Scientist: How does a nanobody grip a site where greasy helix and strand side chains lie among acids and arginines? It has to cover the first kind without stranding the charges of the second. The target is the bacterial UPF0102 protein ENI55_00915.

Target sequence: MRFGRRAELLAALSLMLKGYRILRRRFKTSTGEIDLIARRGRLLIAVEVKARQTLGQAAEAVTPGQRARIVRALEVFIAARPDCARMDIRFDVMAVRPRCWPVHLKDAWRPDA

Starting nanobody: QLQLVESGGGLVQPGGSLRLSCAASGFTISDSTTAWVRQPHGKGLEYIATIAAGTNIAWYSDSVKGRFTISRDNAKNTLYLQMNSLKPEDTAMYYCAKTGISSSGKYRPQYKGQGTQVTVSS

Folding the sequences together gives this model.
């Protein structure tokens, strides 16, 4: 198993321990992909998991182009699930380094205004 | 300037059909997630059909699934809603919408038209 897959599993575990319910892993569409989609109460999050040696590298790794693809993919997810359409939405990054517990960067970026 | 113009509404008997049209200008309809939403008198907006940007993937609410079909004609930059087997409960103002996730973290219609009234009664 590649390090990236182990990082995604660890990120999912970290979220579940914080009370999130994982709704989908590796959600793919023709226009984009999201590593993890989760909810906690009325909050819906799309999480990009970055396996980097430093936190700075992980935080910077979600490019504007990738952000647009994540937003489009989440819109497809919500279109099929109307209960999610009324939730608050947040875009997070989970930074995973070797031998370290994941760091959850909440509200790491927002869609273009 | 973005504009959405709905048409095709009217009075129809239960069991009848209508086709709604939404002419879009100021943006390319296939590049955006677009939807039909409706508002029964005195009630909130209901998403009834959505078609995803860049695809033909569509979603329908349970109340219209199997009876309504969303489509678009990219050459005419127009969104359609074919409504069959209409019921009195379908009576509402119908809007087409350019929809998406805002910078404030809400999934909302970002733009919608003036609407077209559909009334289903005997």
């Amino acid at each position: 198993m590649r390090f990236g897959r182990r990082a995604e599993l660890l990120a999912a575990l970290s979220l579940m321990l914080k009370g999130y319910r994982i709704l989908r892993r590796r959600f793919k569409t023709s226009t984009g992909e999201i590593d993890l989609i989760a909810r906690r109460g009325r909050l819906l999050i799309a999480v990009e998991v970055k396996a980097r040696q430093t936190l700075g590298q992980a935080a910077e790794a979600v490019t504007p182009g990738q952000r647009a693809r994540i937003v489009r993919a989440l819109e497809v997810f919500i279109a099929a699930r109307p209960d999610c359409a009324r939730m608050d939405i947040r875009f997070d990054v989970m930074a995973v380094r070797p031998r370290c517990w994941p760091v959850h960067l909440k509200d790491a970026w927002r869609p273009d205004a | 300037q973005l504009q959405l113009v709905e048409s095709g509404g009217g009075l129809v008997q239960p069991g009848g059909s209508l086709r709604l049209s939404c002419a879009a200008s100021g943006f390319t309809i296939s590049d955006s997630t677009t939807a039909w939403v409706r508002q029964p008198h005195g009630k909130g907006l209901e998403y009834i059909a959505t078609i995803a940007a860049g695809t033909n993937i569509a979603w329908y609410s349970d109340s219209v699934k199997g009876r309504f079909t969303i489509s678009r004609d990219n050459a005419k930059n127009t969104l359609y809603l074919q409504m069959n087997s209409l019921k009195p409960e379908d009576t509402a103002m119908y809007y087409c919408a350019k929809t998406g996730i805002s910078s404030s973290g809400k999934y909302r219609p970002q733009y919608k038209g003036q609407g077209t009234q559909v009334t289903v009664s005997s």

Colleague: Every structure and shift in binding here is a computed prediction, with nothing measured. Numbering runs sequentially along each chain, not by an antibody scheme. Changes are always in the binder, and each mutant is compared with the parent, the best design so far.

Scientist: Take Ala52→Val in CDR2, with Thr99→His, Ser103→Val and Lys106→Arg in CDR3.

Colleague: Lys106 forms a salt bridge with target Asp88, while the other three graze the target's Val76, Glu75 and C-terminal tail, respectively. The mutant is predicted to weaken binding. It has no reliable pose, so no single change can be blamed.

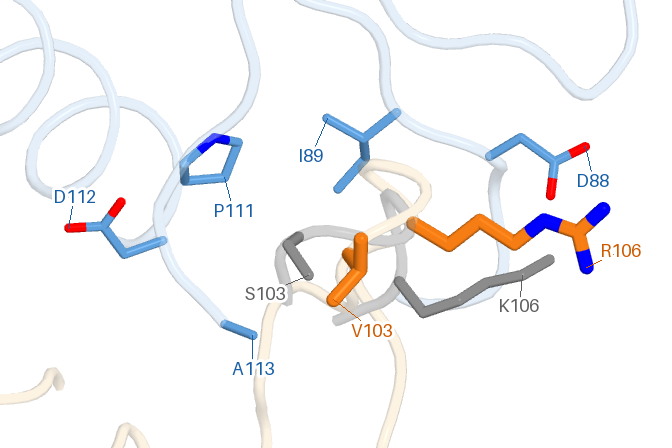
Ser103→Val and Lys106→Arg near target Asp88 and Pro111, with old side chains gray, new ones orange and target residues blue. In every panel, a dashed line is a polar contact in that particular model; only those that persist from model to model count as bonds in the text.

Scientist: What about Thr50→Leu with Gly100→Arg?

Colleague: Thr50 rests against Ala79 on the target's helix, and Gly100 brushes target Glu75. Predicted binding weakens. Both replacements are bulkier and might crowd the helix, but the pose is too uncertain to tell.

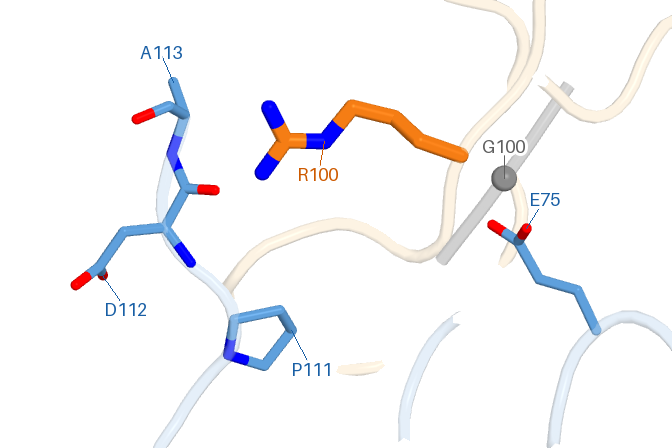
Gly100→Arg with target Glu75, Pro111, Asp112 and Ala113.

Scientist: And Thr33→Asn, Ala53→Leu, Asn56→Asp and Ser102→Thr?

Colleague: Thr33, in CDR1, skims target Glu75, and Ser102 skims target Pro111; the others have no stable contact. Together the changes are predicted to strengthen binding, and this becomes the parent. Asn33 lies against target Val76 and Ala79, and Leu53 against that same valine. Binder Thr50 gains a hydrogen bond to the target's Ala79 backbone, and binder Ser103 meets target Ala113. Better coverage of the helix probably helps, though no change is isolated.

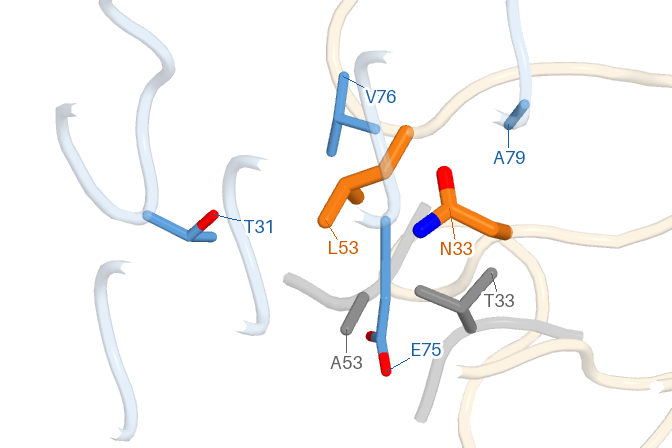
Thr33→Asn and Ala53→Leu with target Thr31, Glu75, Val76 and Ala79.

Scientist: What does Lys106→Arg do alone, given the lysine's bridge to target Asp88?

Colleague: It leaves predicted binding essentially unchanged, so lysine stays. Arginine keeps the bridge but approaches target Arg42, whose like charge may cancel any benefit.

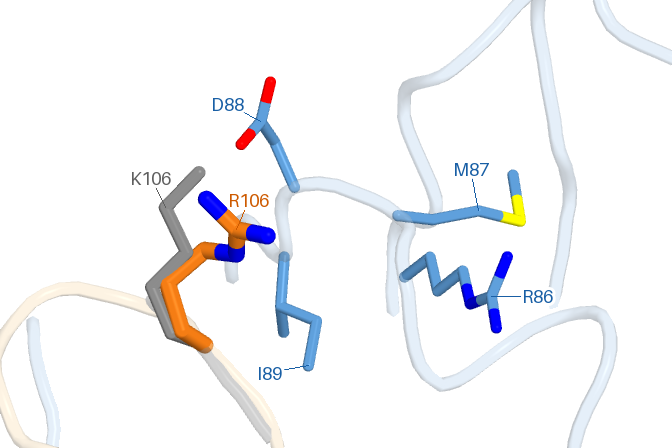
Lys106→Arg beside target Arg86, Met87, Asp88 and Ile89.

Scientist: Consider Ala52→Trp, Ile101→His, Gly105→Tyr and Tyr107→Thr.

Colleague: Ala52 lightly contacts the helix. Ile101 nestles among target Leu74, Glu75, Ile78, Ile89 and Phe91, Gly105 pairs backbone to backbone with target Ile89, and Tyr107 covers target Ile78 and Ala85. This set is predicted to weaken binding greatly, leaving no dependable pose. Polar groups on a greasy patch could be responsible, as could the added bulk.

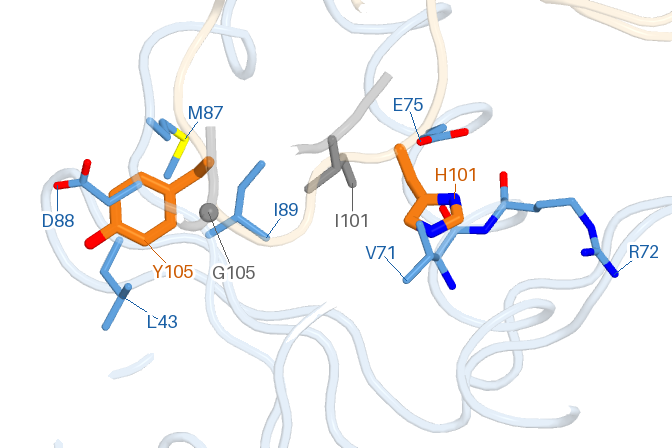
Ile101→His and Gly105→Tyr, laid onto the parent's pose, with target Val71, Glu75 and Ile89.

Scientist: How about Gly100→Lys, where the glycine just reaches target Glu75?

Colleague: Binding is predicted to weaken. Lysine only grazes target Glu75 and Asp112, forming no salt bridge. The loop may need glycine's small size or flexibility, which would also fit the earlier arginine mutant.

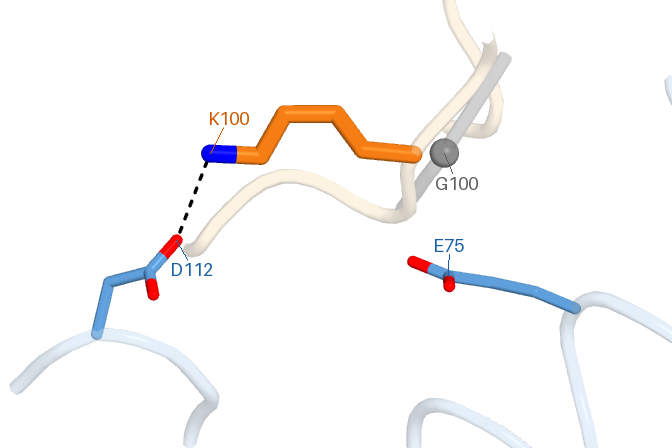
Gly100→Lys with target Glu75 and Asp112.

Scientist: Suppose Ser30→Asn comes with Asn33→Thr, Leu53→Ala and Asp56→Asn.

Colleague: Asn33 and Leu53 share target Val76, and Asn33 also covers target Ala79; binder positions 30 and 56 have no lasting contact. The combination is predicted to weaken binding. Thr33 and Ala53 hardly reach the target, and binder Thr50 loses its hydrogen bond, suggesting a looser hold on the helix.

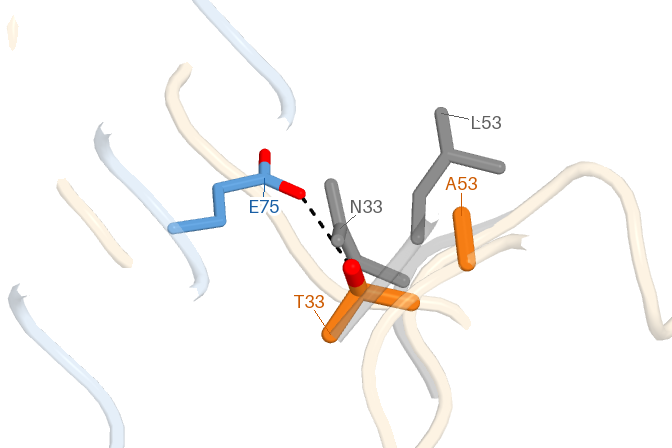
Asn33→Thr and Leu53→Ala near target Glu75, with the parent laid onto the new pose.

Scientist: What happens with Tyr107→Ile? The ring lies on target Ile78 and Ala85.

Colleague: Predicted binding weakens sharply, and no trustworthy pose emerges. Isoleucine is hydrophobic too, so the patch presumably needs the ring's reach or flat face.

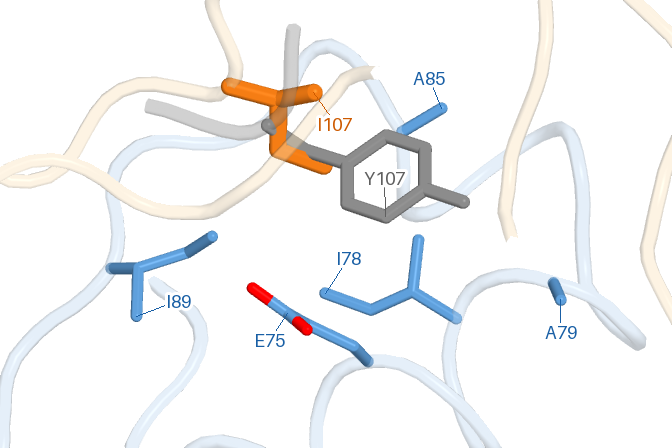
Tyr107→Ile with target Ile78, Ala85 and Ile89.

Scientist: And Ala58→Thr, at the end of CDR2?

Colleague: Ala58 has no persistent target contact. The change is predicted to strengthen binding greatly, and it carries forward. Thr58 makes no steady contact either, but binder Asp31 now hydrogen-bonds through its backbone to target Arg72, which binder Leu53 also meets. Asn33 trades its packing against target Ala79 for a hydrogen bond to the target's Glu75 backbone. Threonine suits strands and may reposition the nearby loops, though the contacts don't show how.

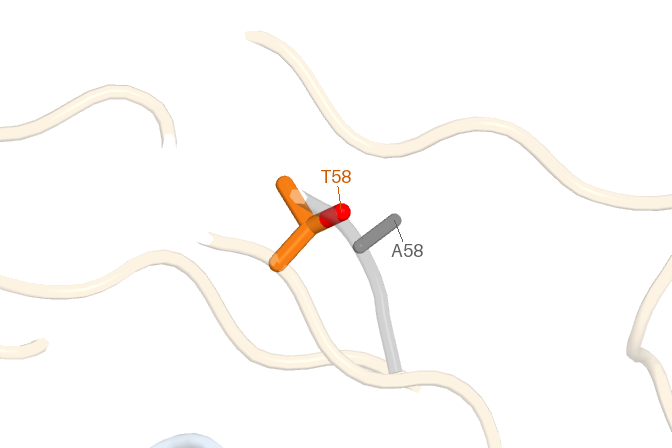
Ala58→Thr, with no target residue close enough to draw.

Scientist: Leu53 now leans on target Arg72 and Val76. What does Leu53→Lys do?

Colleague: It is predicted to weaken binding severely. The lysine sits close to target Arg72, and the hydrogen bonds from binder Asp31 and Asn33 disappear. Repulsion between the positive charges probably unsettles this edge of the interface.

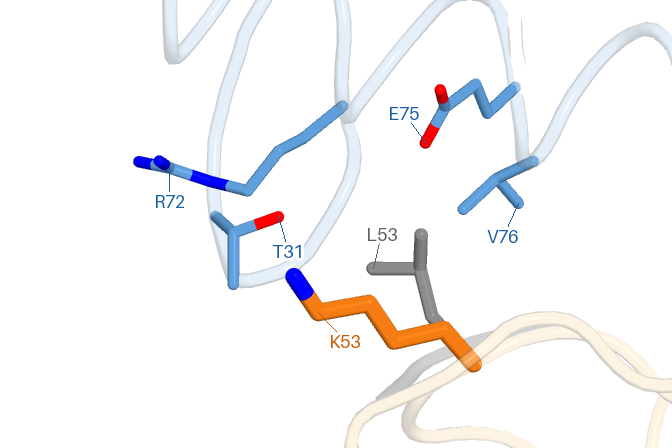
Leu53→Lys with target Thr31, Arg72, Glu75 and Val76.

Scientist: And Leu53→Gly, starting from those same contacts?

Colleague: Binding weakens in the prediction, though less than with lysine. Glycine scarcely touches target Val76, so it likely forfeits the packing without adding repulsion.

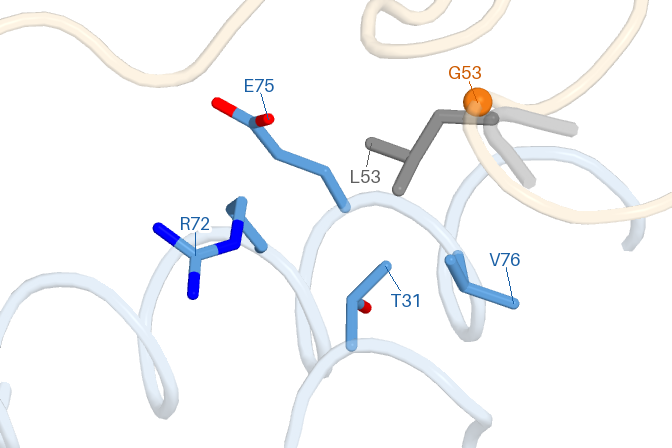
Leu53→Gly with target Thr31, Arg72, Glu75 and Val76.

Scientist: What about Asn33→Thr alone?

Colleague: Asn33 presses against target Glu75 and bonds to its backbone. The prediction is much weaker binding. Threonine merely brushes target Glu75 and Ala79, and binder Thr50 loses its bond too. Asparagine's amide seems to reach the helix backbone in a way the shorter, branched threonine cannot.

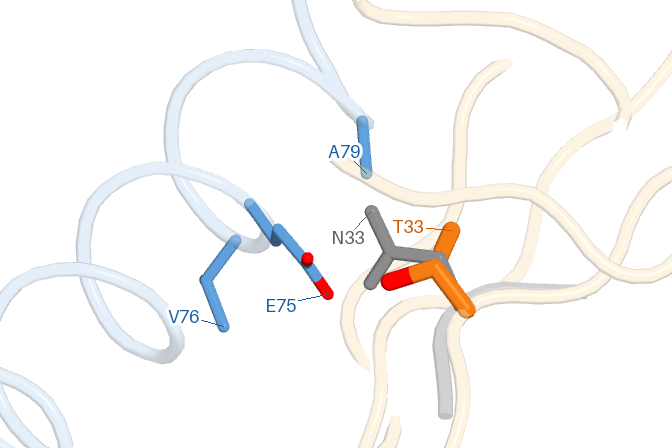
Asn33→Thr with target Glu75, Val76 and Ala79.

Scientist: Take Leu53→Ala with Ile57→Glu.

Colleague: Leu53 covers target Arg72 and Val76, while Ile57 skims target Val76 and Ala80. The pair is predicted to weaken binding. Glu57 settles against target Ala80 and binder Asn33 against target Val76, but Ala53 makes little contact and binder Asp31 loses its bond. The new packing apparently fails to repay those losses.

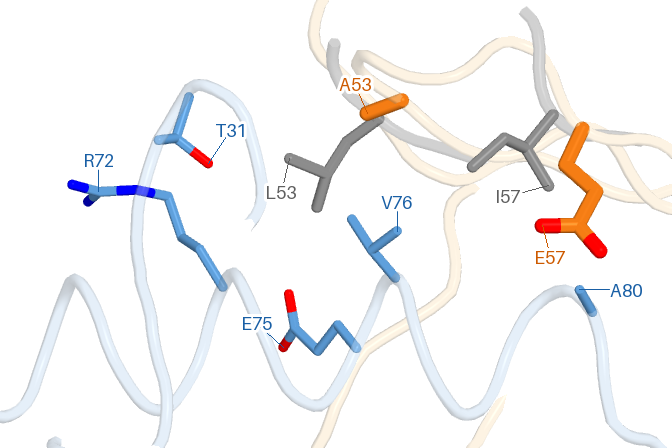
Leu53→Ala and Ile57→Glu with target Arg72, Val76 and Ala80.

Scientist: How do Ser30→Asn and Pro109→Ile fare?

Colleague: Neither old residue, one in CDR1 and one in CDR3, holds a target contact. The mutant is predicted to strengthen binding and becomes the parent. The new residues also stay off the target, while binder Thr55 gains packing against target Val76. An indirect effect on loop shape is plausible, but neither change can claim it alone.

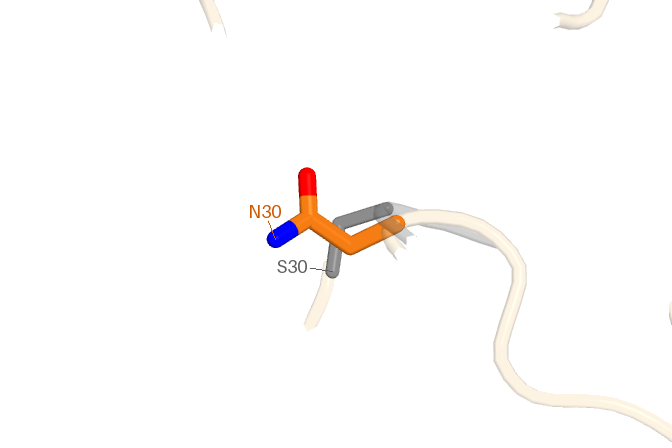
Binder Ser30→Asn, with no target residue near enough to show.

Scientist: Consider Asn33→Thr, Leu53→Ala, Thr102→Ser and Gln110→Gly.

Colleague: Asn33 bonds to the helix backbone, and Leu53 now spans target Thr31, Arg72, Glu75 and Val76. Thr102 grazes target Pro111, and Gln110 has no steady partner. Predicted binding weakens substantially. Thr33 does hydrogen-bond to target Glu75, but Ala53 keeps only glancing contacts and binder Thr50 loses its bond. Those losses probably outweigh what threonine offers.

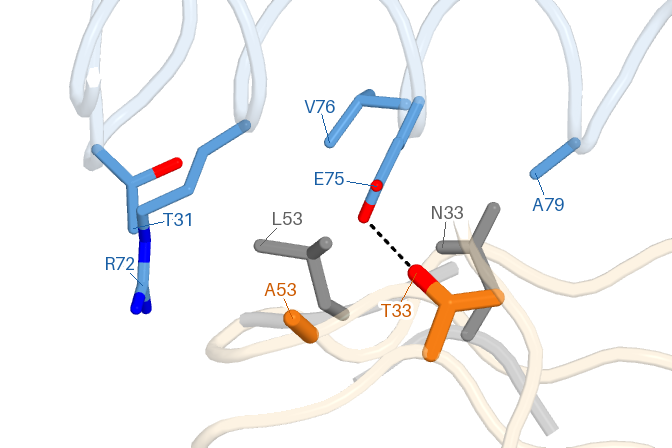
Leu53→Ala and Asn33→Thr with target Thr31, Arg72, Glu75 and Val76.

Scientist: What does Asn33→Tyr do, where the amide meets the backbone of target Glu75?

Colleague: It is predicted to weaken binding greatly. Without a credible pose, I can only infer that the ring is too large for the space beside the helix.

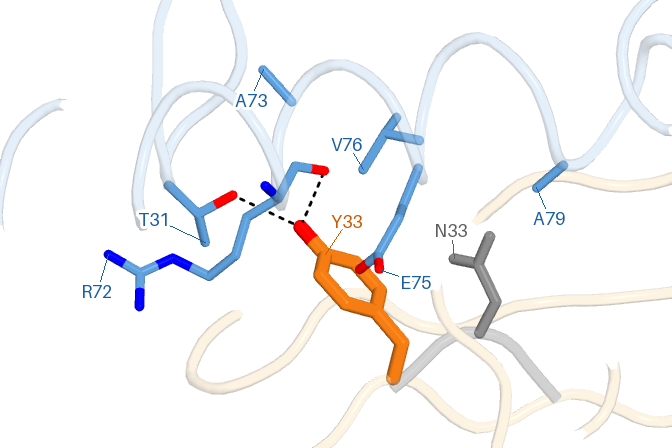
Asn33→Tyr with target Arg72, Glu75, Val76 and Ala79.

Scientist: And Asn33→Leu with Tyr107→Ile?

Colleague: Asn33 holds target Glu75, and Tyr107 covers target Ile78 and Ala85. Far weaker binding is predicted, with no settled pose. Leucine is close to asparagine in size but lacks its amide. Still, Tyr107→Ile is costly alone in an earlier parent, so leucine's share is unclear.

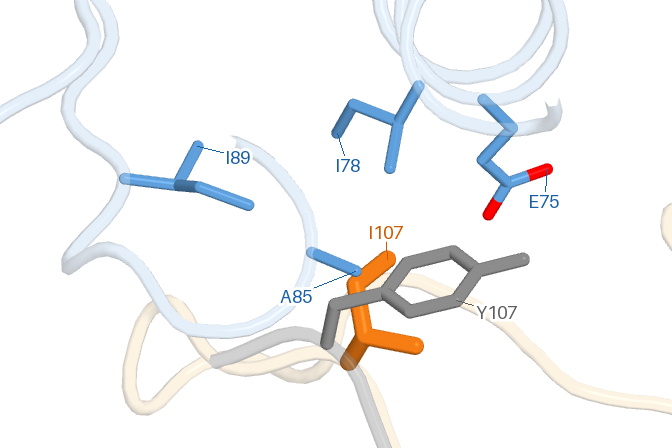
Tyr107→Ile with target Glu75, Ile78, Ala85 and Ile89.

Scientist: What about Asn33→Ile with Leu53→Trp?

Colleague: Both old residues contact target Glu75, and Leu53 also reaches target Thr31, Arg72 and Val76. These changes are predicted to weaken binding sharply. Ile33 packs against target Glu75, Val76 and Ala79 without the hydrogen bond, and Trp53 retains only target Thr31. Hydrophobic bulk seems a poor substitute for fit.

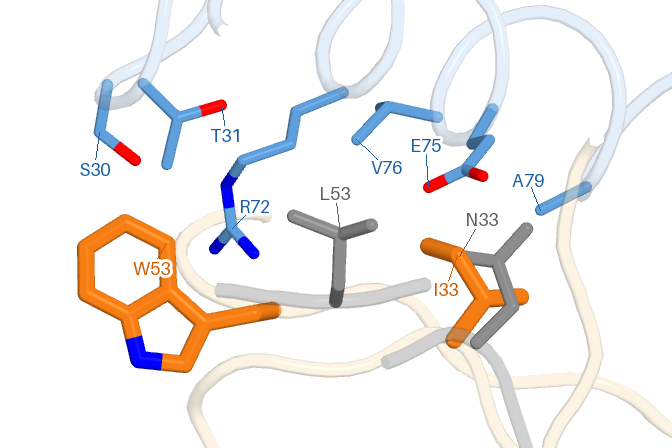
Leu53→Trp and Asn33→Ile with target Thr31, Glu75, Val76 and Ala79.

Scientist: Which design comes out best overall?

Colleague: The one carrying Ser30→Asn, Thr33→Asn, Ala53→Leu, Asn56→Asp, Ala58→Thr, Ser102→Thr and Pro109→Ile. It is predicted to bind far more strongly than the start, with a confidently modelled interface.

Its sequence: QLQLVESGGGLVQPGGSLRLSCAASGFTINDSNTAWVRQPHGKGLEYIATIALGTDITWYSDSVKGRFTISRDNAKNTLYLQMNSLKPEDTAMYYCAKTGITSSGKYRIQYKGQGTQVTVSS

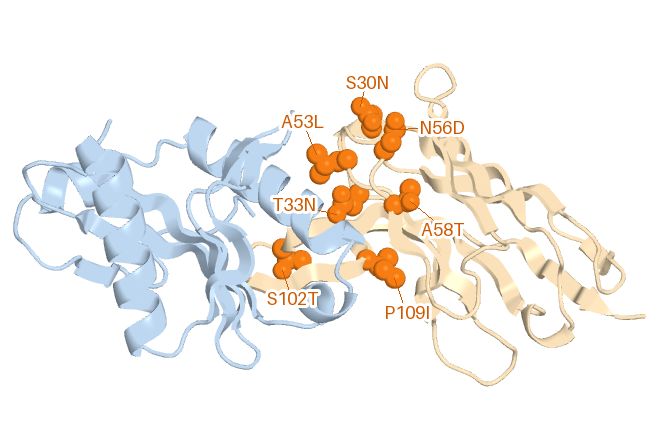
The whole final complex, with the target pale blue, the binder pale orange and side chains that differ from the start as orange spheres.

Scientist: So what does this target want from a binder?

Colleague: In CDR3, the predictions favor an aliphatic Ile101 in the greasy patch between the target's helix and strand, and an aromatic Tyr107 over target Ile78 and Ala85. Binder Gly105 pairs with the backbone of target Ile89, and either lysine or arginine at 106 bridges to target Asp88. The case for positions 101 and 105 rests mainly on contacts, since neither changes alone.

Along the helix, they favor binder Asn33 and Thr50 bonding to the target backbone, with a medium-sized nonpolar Leu53 across target Arg72 and Val76. Binder Trp59 covers target Ala80 and Pro82, and binder Thr58 appears to help indirectly.

They disfavor threonine or tyrosine at binder position 33, a positive charge or a missing side chain at 53, lysine in place of Gly100, and isoleucine in place of the ring at 107.